# Side-chain replacements in a minibinder against a DUF424 protein

A tyrosine on one strand of the DUF424 domain-containing protein from Methanosarcinaceae offered a broad aromatic surface, around which a 63-residue minibinder gathered methionine and leucine side chains. Every structure and binding outcome described here came from computation rather than experiment.

Target sequence: MYLKIHKSGNQMIVAVCDRELIGKKLRKGELVVEIAESFYKGEIAPEEKIIEAIANATTANIFGKRAVQCAIDAGLIDPGCIIYIEGIPHAQLYRL

Starting binder sequence: GMNITVLSIKIKERRGRRYAEAYVRYEDDGERRVYLMTLPVRVARMDESVIADLAELQLEFLQ

Modelled complex:
Amino acid sequence: MYLKIHKSGNQMIVAVCDRELIGKKLRKGELVVEIAESFYKGEIAPEEKIIEAIANATTANIFGKRAVQCAIDAGLIDPGCIIYIEGIPHAQLYRL
Amino acid sequence: GMNITVLSIKIKERRGRRYAEAYVRYEDDGERRVYLMTLPVRVARMDESVIADLAELQLEFLQ
């Protein structure tokens, strides 16, 4: 899985996706959702590092079956915020 | 800064759980684009300025 950590001041924005999804464009109604390389393609990281990064994130964007399942298994995401775009699970986390 | 407008917030339900889909317009290289956010209903009920700030935080890295 790819892990990318973006920092803006004290804010930590974590992007996680399954490796094969990089650069894909998916359709949700009229909207094209892109799994952008600039946002998601960071280091290849083990699950332990991904879990730690999500746990410390101000916001997290999680794309793909393995990435979303990893966050579910760790108890880090609200199941009510999991959506499916062309059958691919996606979740966003906000710590406010 | 980025020019961000919250276009709509739609409450959805999946498997008995409610969430919000927020559609946010922004400008990227002179082109207007839409970014989809999925929010807990609690966050979706906050001021739109909070939602716009959250969007801007993520969109800074989509360049």

That tyrosine, Y94, met binder residues M37, L39 and L54. The binder's third strand also made backbone hydrogen bonds to target Q92, while its second helix reached target I13 and F39. Each design introduced one replacement into the current lead, meaning the best-ranked sequence up to that point, initially the starting binder.

## Q58A

The Q58A variant was set against the starting binder, and its predicted binding was inferior. In the second helix, Q58 had only brushed target residues including T59, N61 and Y94. The alanine variant could not be placed reliably, and those light contacts did not readily explain the loss.

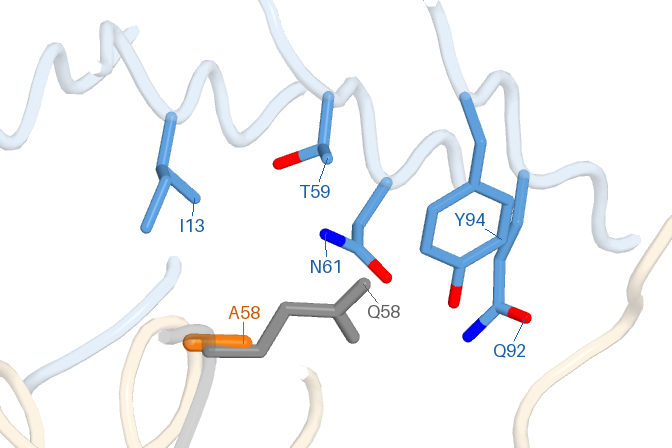
Q58A near target I13, T59, N61, Q92 and Y94, with the old side chain gray, the new one orange and target residues blue. These views use one predicted model apiece and draw its polar contacts as dashes; the discussion ignores those that don't recur across predictions.

## L36R

Compared with the current lead, the binder carrying L36R showed a large loss of predicted affinity. On the third strand, L36 had rested against target K28 and L31, its backbone bonded to Q92. No dependable complex emerged with arginine, whose positive charge probably suited neither the lysine nor the nonpolar leucine.

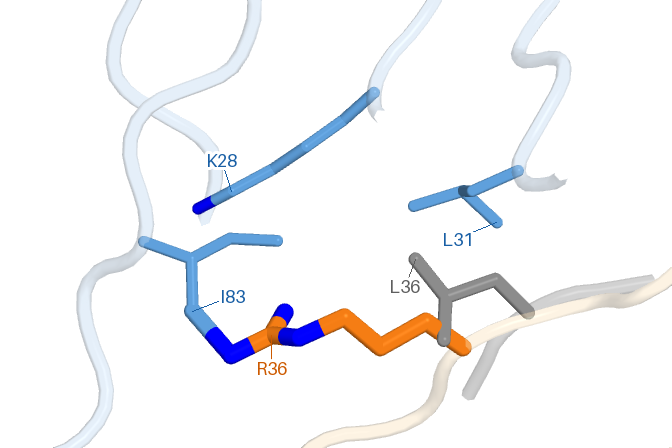
L36R beside target K28, L31 and I83.

## F61N

For the F61N variant, the interface was predicted to bind far worse. F61, in the second helix, had lain against target H6, S8, I13 and F39. The variant's position was uncertain, but a small polar amide seemed unlikely to cover the surface that the ring had spanned.

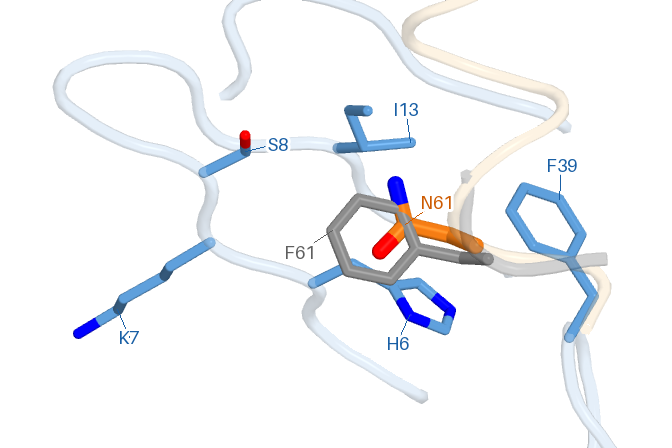
F61N with target H6, K7, S8, I13 and F39.

## M37I

In the presence of M37I, modelled binding appeared greatly diminished. M37 had extended from the third strand to target Y94, and the isoleucine variant gave no trustworthy arrangement. Since both residues are nonpolar, the likely difference was shape: flexible methionine can settle along a ring where a shorter, branched chain may not.

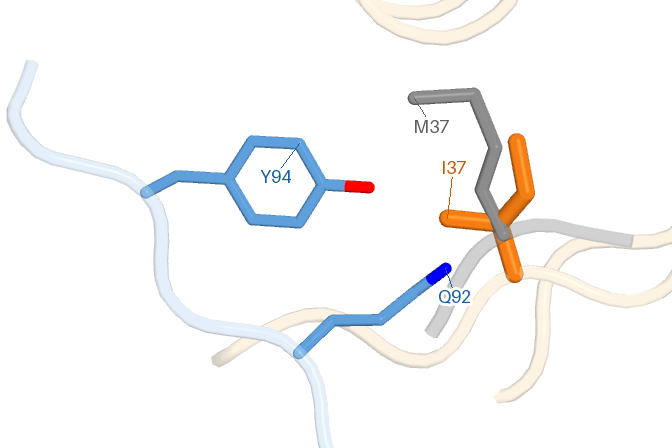
M37I next to target Q92 and Y94.

## L39V

Set against the current lead, the L39V variant was inferior in predicted binding, so the starting binder remained in place. L39, also on the third strand, had touched target Y94. Valine is one carbon shorter and may have fallen short of the ring, although no reliable structure was available to confirm this.

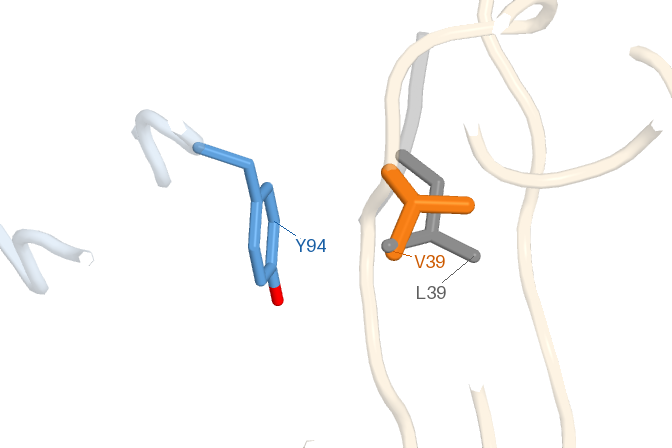
L39V alongside target Y94.

## T38I

The binder carrying T38I showed a large gain in predicted affinity and became the current lead. Threonine at this third-strand position had contacted target I83 and made a backbone hydrogen bond to Q92. Isoleucine kept both and added packing against target H90 and Q92, suggesting that a larger, wholly nonpolar side chain filled the space better. Elsewhere, binder Q58 gained a hydrogen bond to target T59, while binder R14 left target Y84.

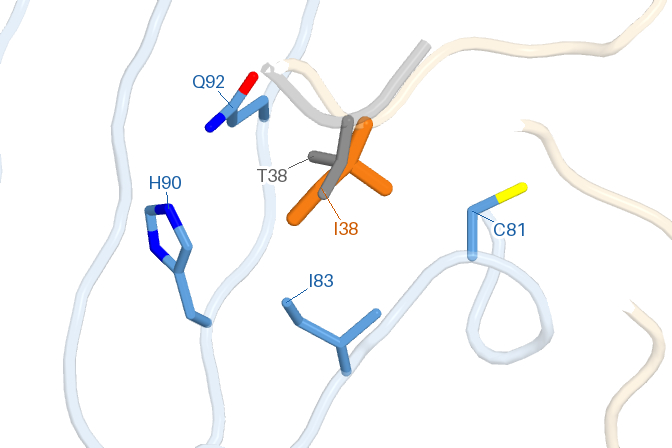
T38I among target C81, I83, H90 and Q92.

## L39W

For the L39W variant, built on the lead containing I38, the interface was predicted to bind far worse. Leucine had met target Y94, whereas tryptophan left the complex poorly defined. Together with the valine result, this implied a position sensitive to size and shape, where extra bulk was no substitute for fit.

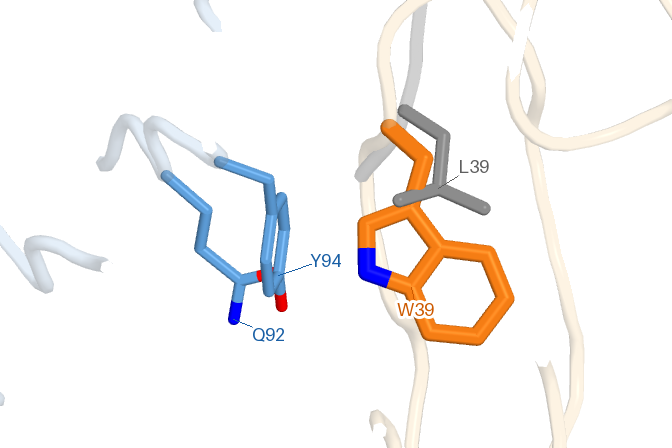
L39W near target Q92 and Y94.

## R17K

With R17K, computed binding appeared essentially unaffected, and the lead kept arginine. In the current lead, R17 on the second strand formed a salt bridge with target D78 and touched G80. Lysine reproduced both interactions, as might be expected of another long, positively charged side chain.

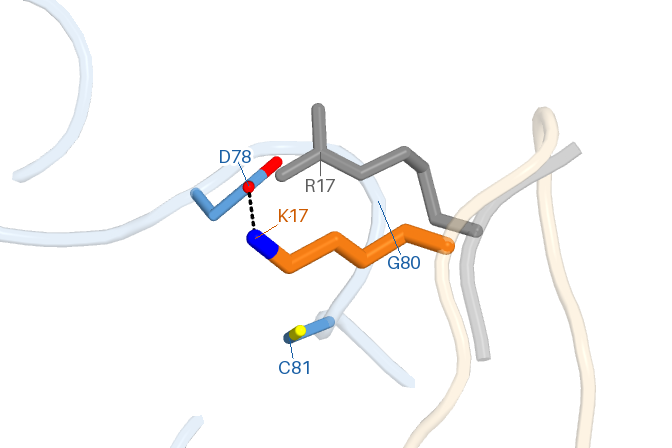
R17K with target D78, G80 and C81.

## F61L

When the F61L variant was compared with the current lead, its predicted binding was far inferior. Leucine still reached target H6, I13 and F39 but lost S8. Hydrogen bonds from binder Y35 to target N61 and binder Q58 to target T59 also disappeared, although binder R14 regained target Y84. Nonpolar character alone apparently could not replace the breadth of the ring.

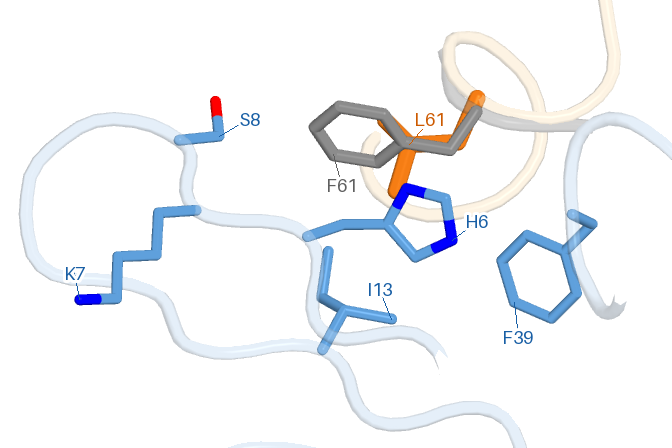
F61L beside target H6, K7, S8, I13 and F39.

## Y35R

Relative to the current lead, the binder carrying Y35R showed a loss of predicted affinity. Both side chains hydrogen-bonded from the third strand to target N61, and binder R14 picked up contact with target Y84. The contacts therefore left the decline unexplained.

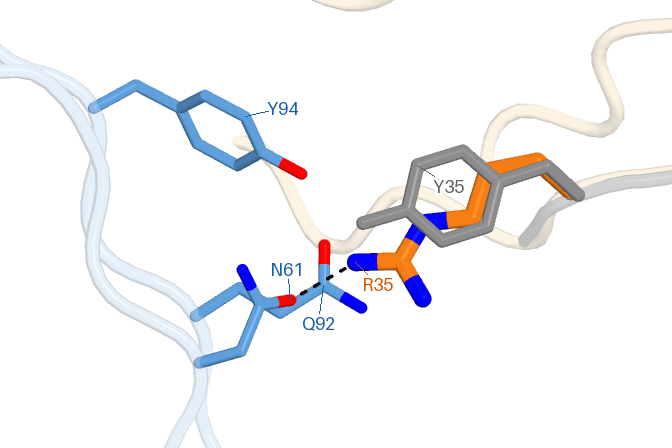
Y35R next to target N61, Q92 and Y94.

## L36F

For the L36F variant, the modelled interface bound worse. Phenylalanine retained target K28 and L31 and also reached V33, I83, I85 and H90, while binder R14 and L57 gained target Y84 and T58, respectively. However, the backbone hydrogen bond from position 36 to target Q92 was lost, as was the bond from binder Y35 to target N61. The ring may have won its extra packing by displacing the strand.

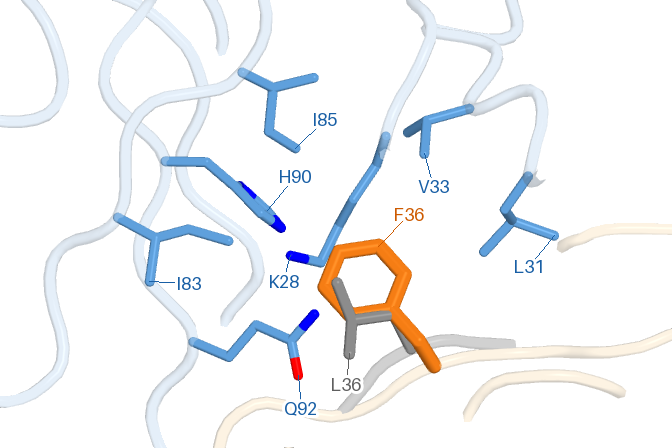
L36F among target K28, L31, V33, I83, I85, H90 and Q92.

## L62M

In the presence of L62M, predicted binding appeared enhanced, and the replacement joined T38I in the current lead. Methionine, like leucine, leaned from the second helix onto target F39. Binder R14 gained contact with target Y84, and binder Q58 gained target Y94 while losing its hydrogen bond to T59. The more flexible side chain perhaps let the helix settle more favorably.

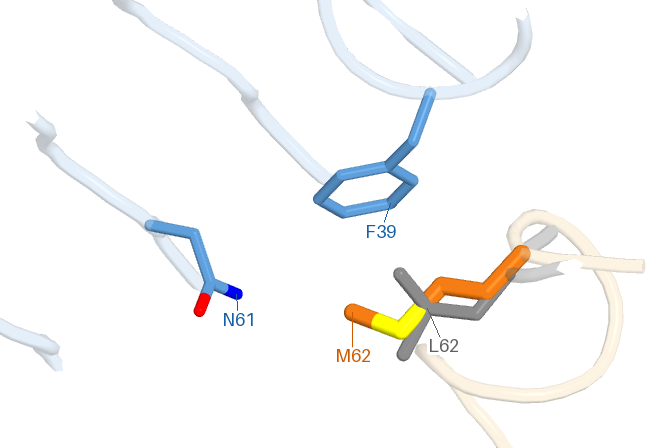
L62M near target F39 and N61.

## I38H

The I38H variant was set against this new lead, and its computed binding was far inferior. Histidine preserved the contacts with target I83, H90 and Q92, including the backbone bond. Binder R14 gained a hydrogen bond to the backbone of target I82, but binder R17, Y19 and E60 lost their respective interactions with target G80, C81 and S8. A flat, polar ring probably fitted less well than isoleucine, despite having the same neighbors.

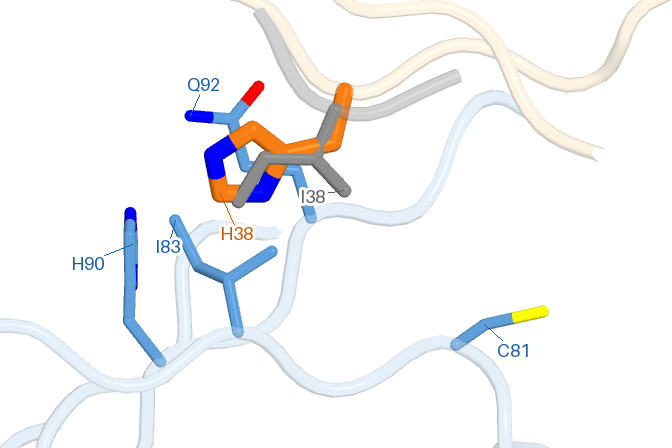
I38H with target C81, I83, H90 and Q92.

## L36H

Compared with the current lead, the binder carrying L36H showed a steep fall in predicted affinity. Histidine kept target K28 and the backbone bond to Q92 but no longer touched L31, and binder I38 lost target H90. Retaining the hydrogen bond was seemingly insufficient without the surrounding nonpolar packing.

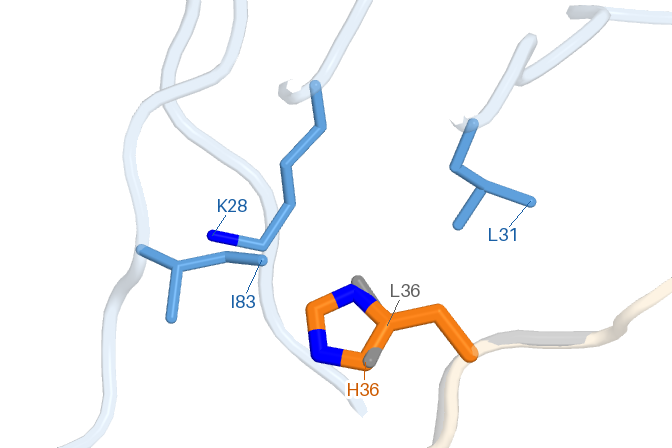
L36H beside target K28, L31 and I83.

## I38W

For the I38W variant, the interface was predicted to bind far worse. Tryptophan kept isoleucine's partners and extended to target K28 and I85. Meanwhile, binder Y19 parted from target C81, binder Y35 lost its bond to target N61, and binder Q58 left target T59. As with L36F, a bulky ring appeared to gain local contact at the expense of the wider fit.

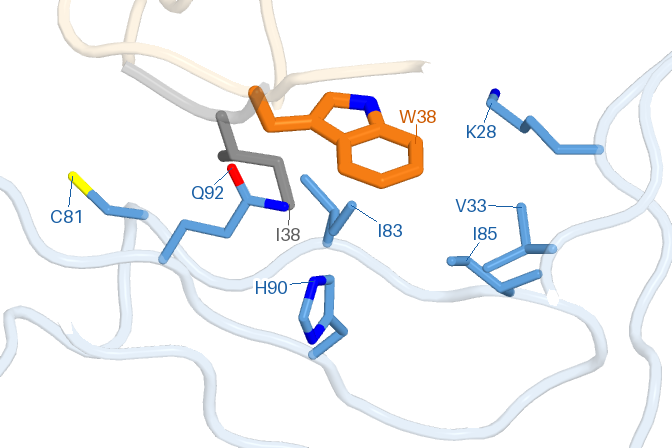
I38W among target K28, V33, C81, I83, I85, H90 and Q92.

## Q58P

With Q58P, modelled binding appeared enhanced, and this design became the current lead. Glutamine had by then been resting on target T59 and Y94 and hydrogen-bonding to N61; proline contacted F39 instead. Binder I38 and L57 gained target A91 and T59, respectively, while binder V43 lost target L96 and binder E60 lost its bond to target S8.

Proline often distorts helices, but here its rigid ring may have adjusted the second helix usefully while supplying nonpolar contact. The alanine result, although obtained in a different background, argued against the mere removal of glutamine as the cause.

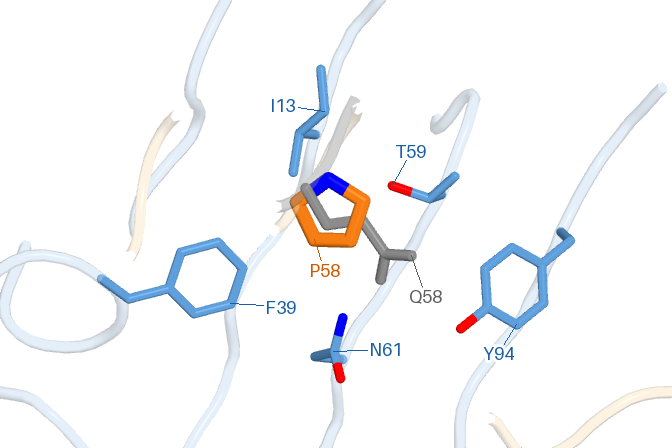
Q58P near target I13, F39, T59, N61 and Y94.

## R17S

Against the current lead, the R17S variant was practically indistinguishable in predicted binding and was not carried forward. Serine kept contact with target G80 but gave up the salt bridge to D78, while binder V43 regained target L96. Taken with R17K, this suggested that the charge pair contributed little overall.

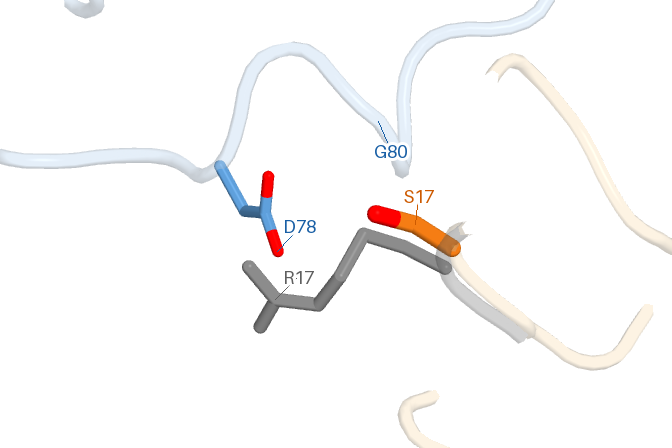
R17S alongside target D78 and G80.

## L36S

The binder carrying L36S showed a large loss of predicted affinity relative to the current lead. Leucine had covered target K28 and L31, and the serine variant could not be positioned with confidence. A short hydroxyl-bearing side chain presumably offered too little nonpolar surface.

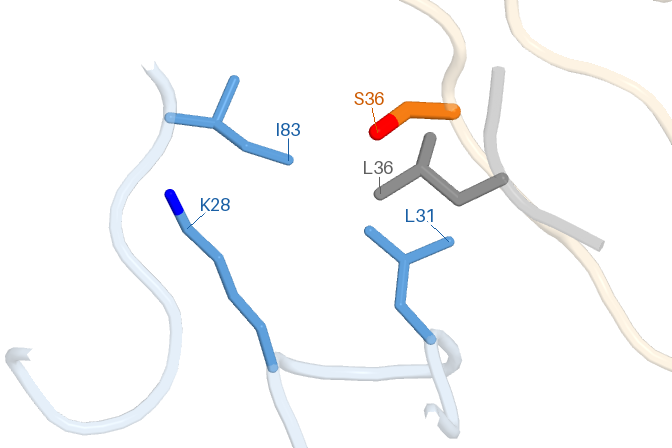
L36S next to target K28, L31 and I83.

## T38I, L62M and Q58P together

The best design overall combined T38I, L62M and Q58P. Its interface was modelled with confidence, and its predicted binding was far better than that of the starting binder.

Final binder sequence: GMNITVLSIKIKERRGRRYAEAYVRYEDDGERRVYLMILPVRVARMDESVIADLAELPLEFMQ

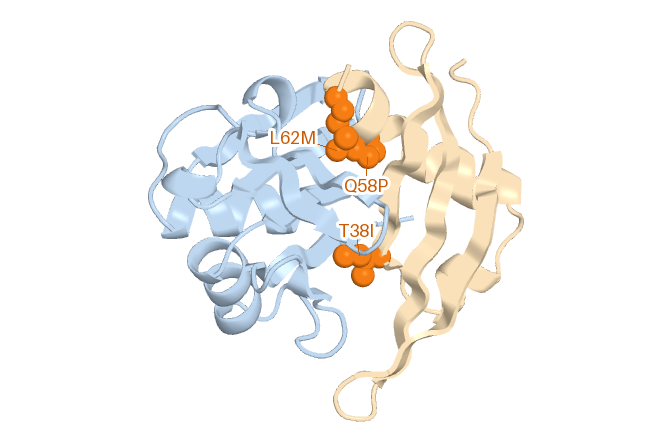
The whole final complex, with the target pale blue, the binder pale orange and the side chains of binder I38, P58 and M62 as orange spheres.

The predictions favored a binder whose third strand made backbone hydrogen bonds to target Q92 and presented closely fitted nonpolar side chains. They preferred leucine at position 36 against target K28 and L31, isoleucine at 38 against target I83 and H90, and methionine at 37 with leucine at 39 around target Y94. Tyrosine was preferred to arginine at 35, opposite target N61. In the second helix, they favored phenylalanine at 61 across target H6, S8, I13 and F39, with proline at 58 and methionine at 62 also meeting F39.

Binder position 17 tolerated both lysine and serine. The replacements to avoid, according to the predictions, were polar or charged residues at 36, 38 and 61, bulky rings at 36, 38 and 39, branching close to the backbone at 37 and 39, alanine at 58, and a smaller side chain at 61.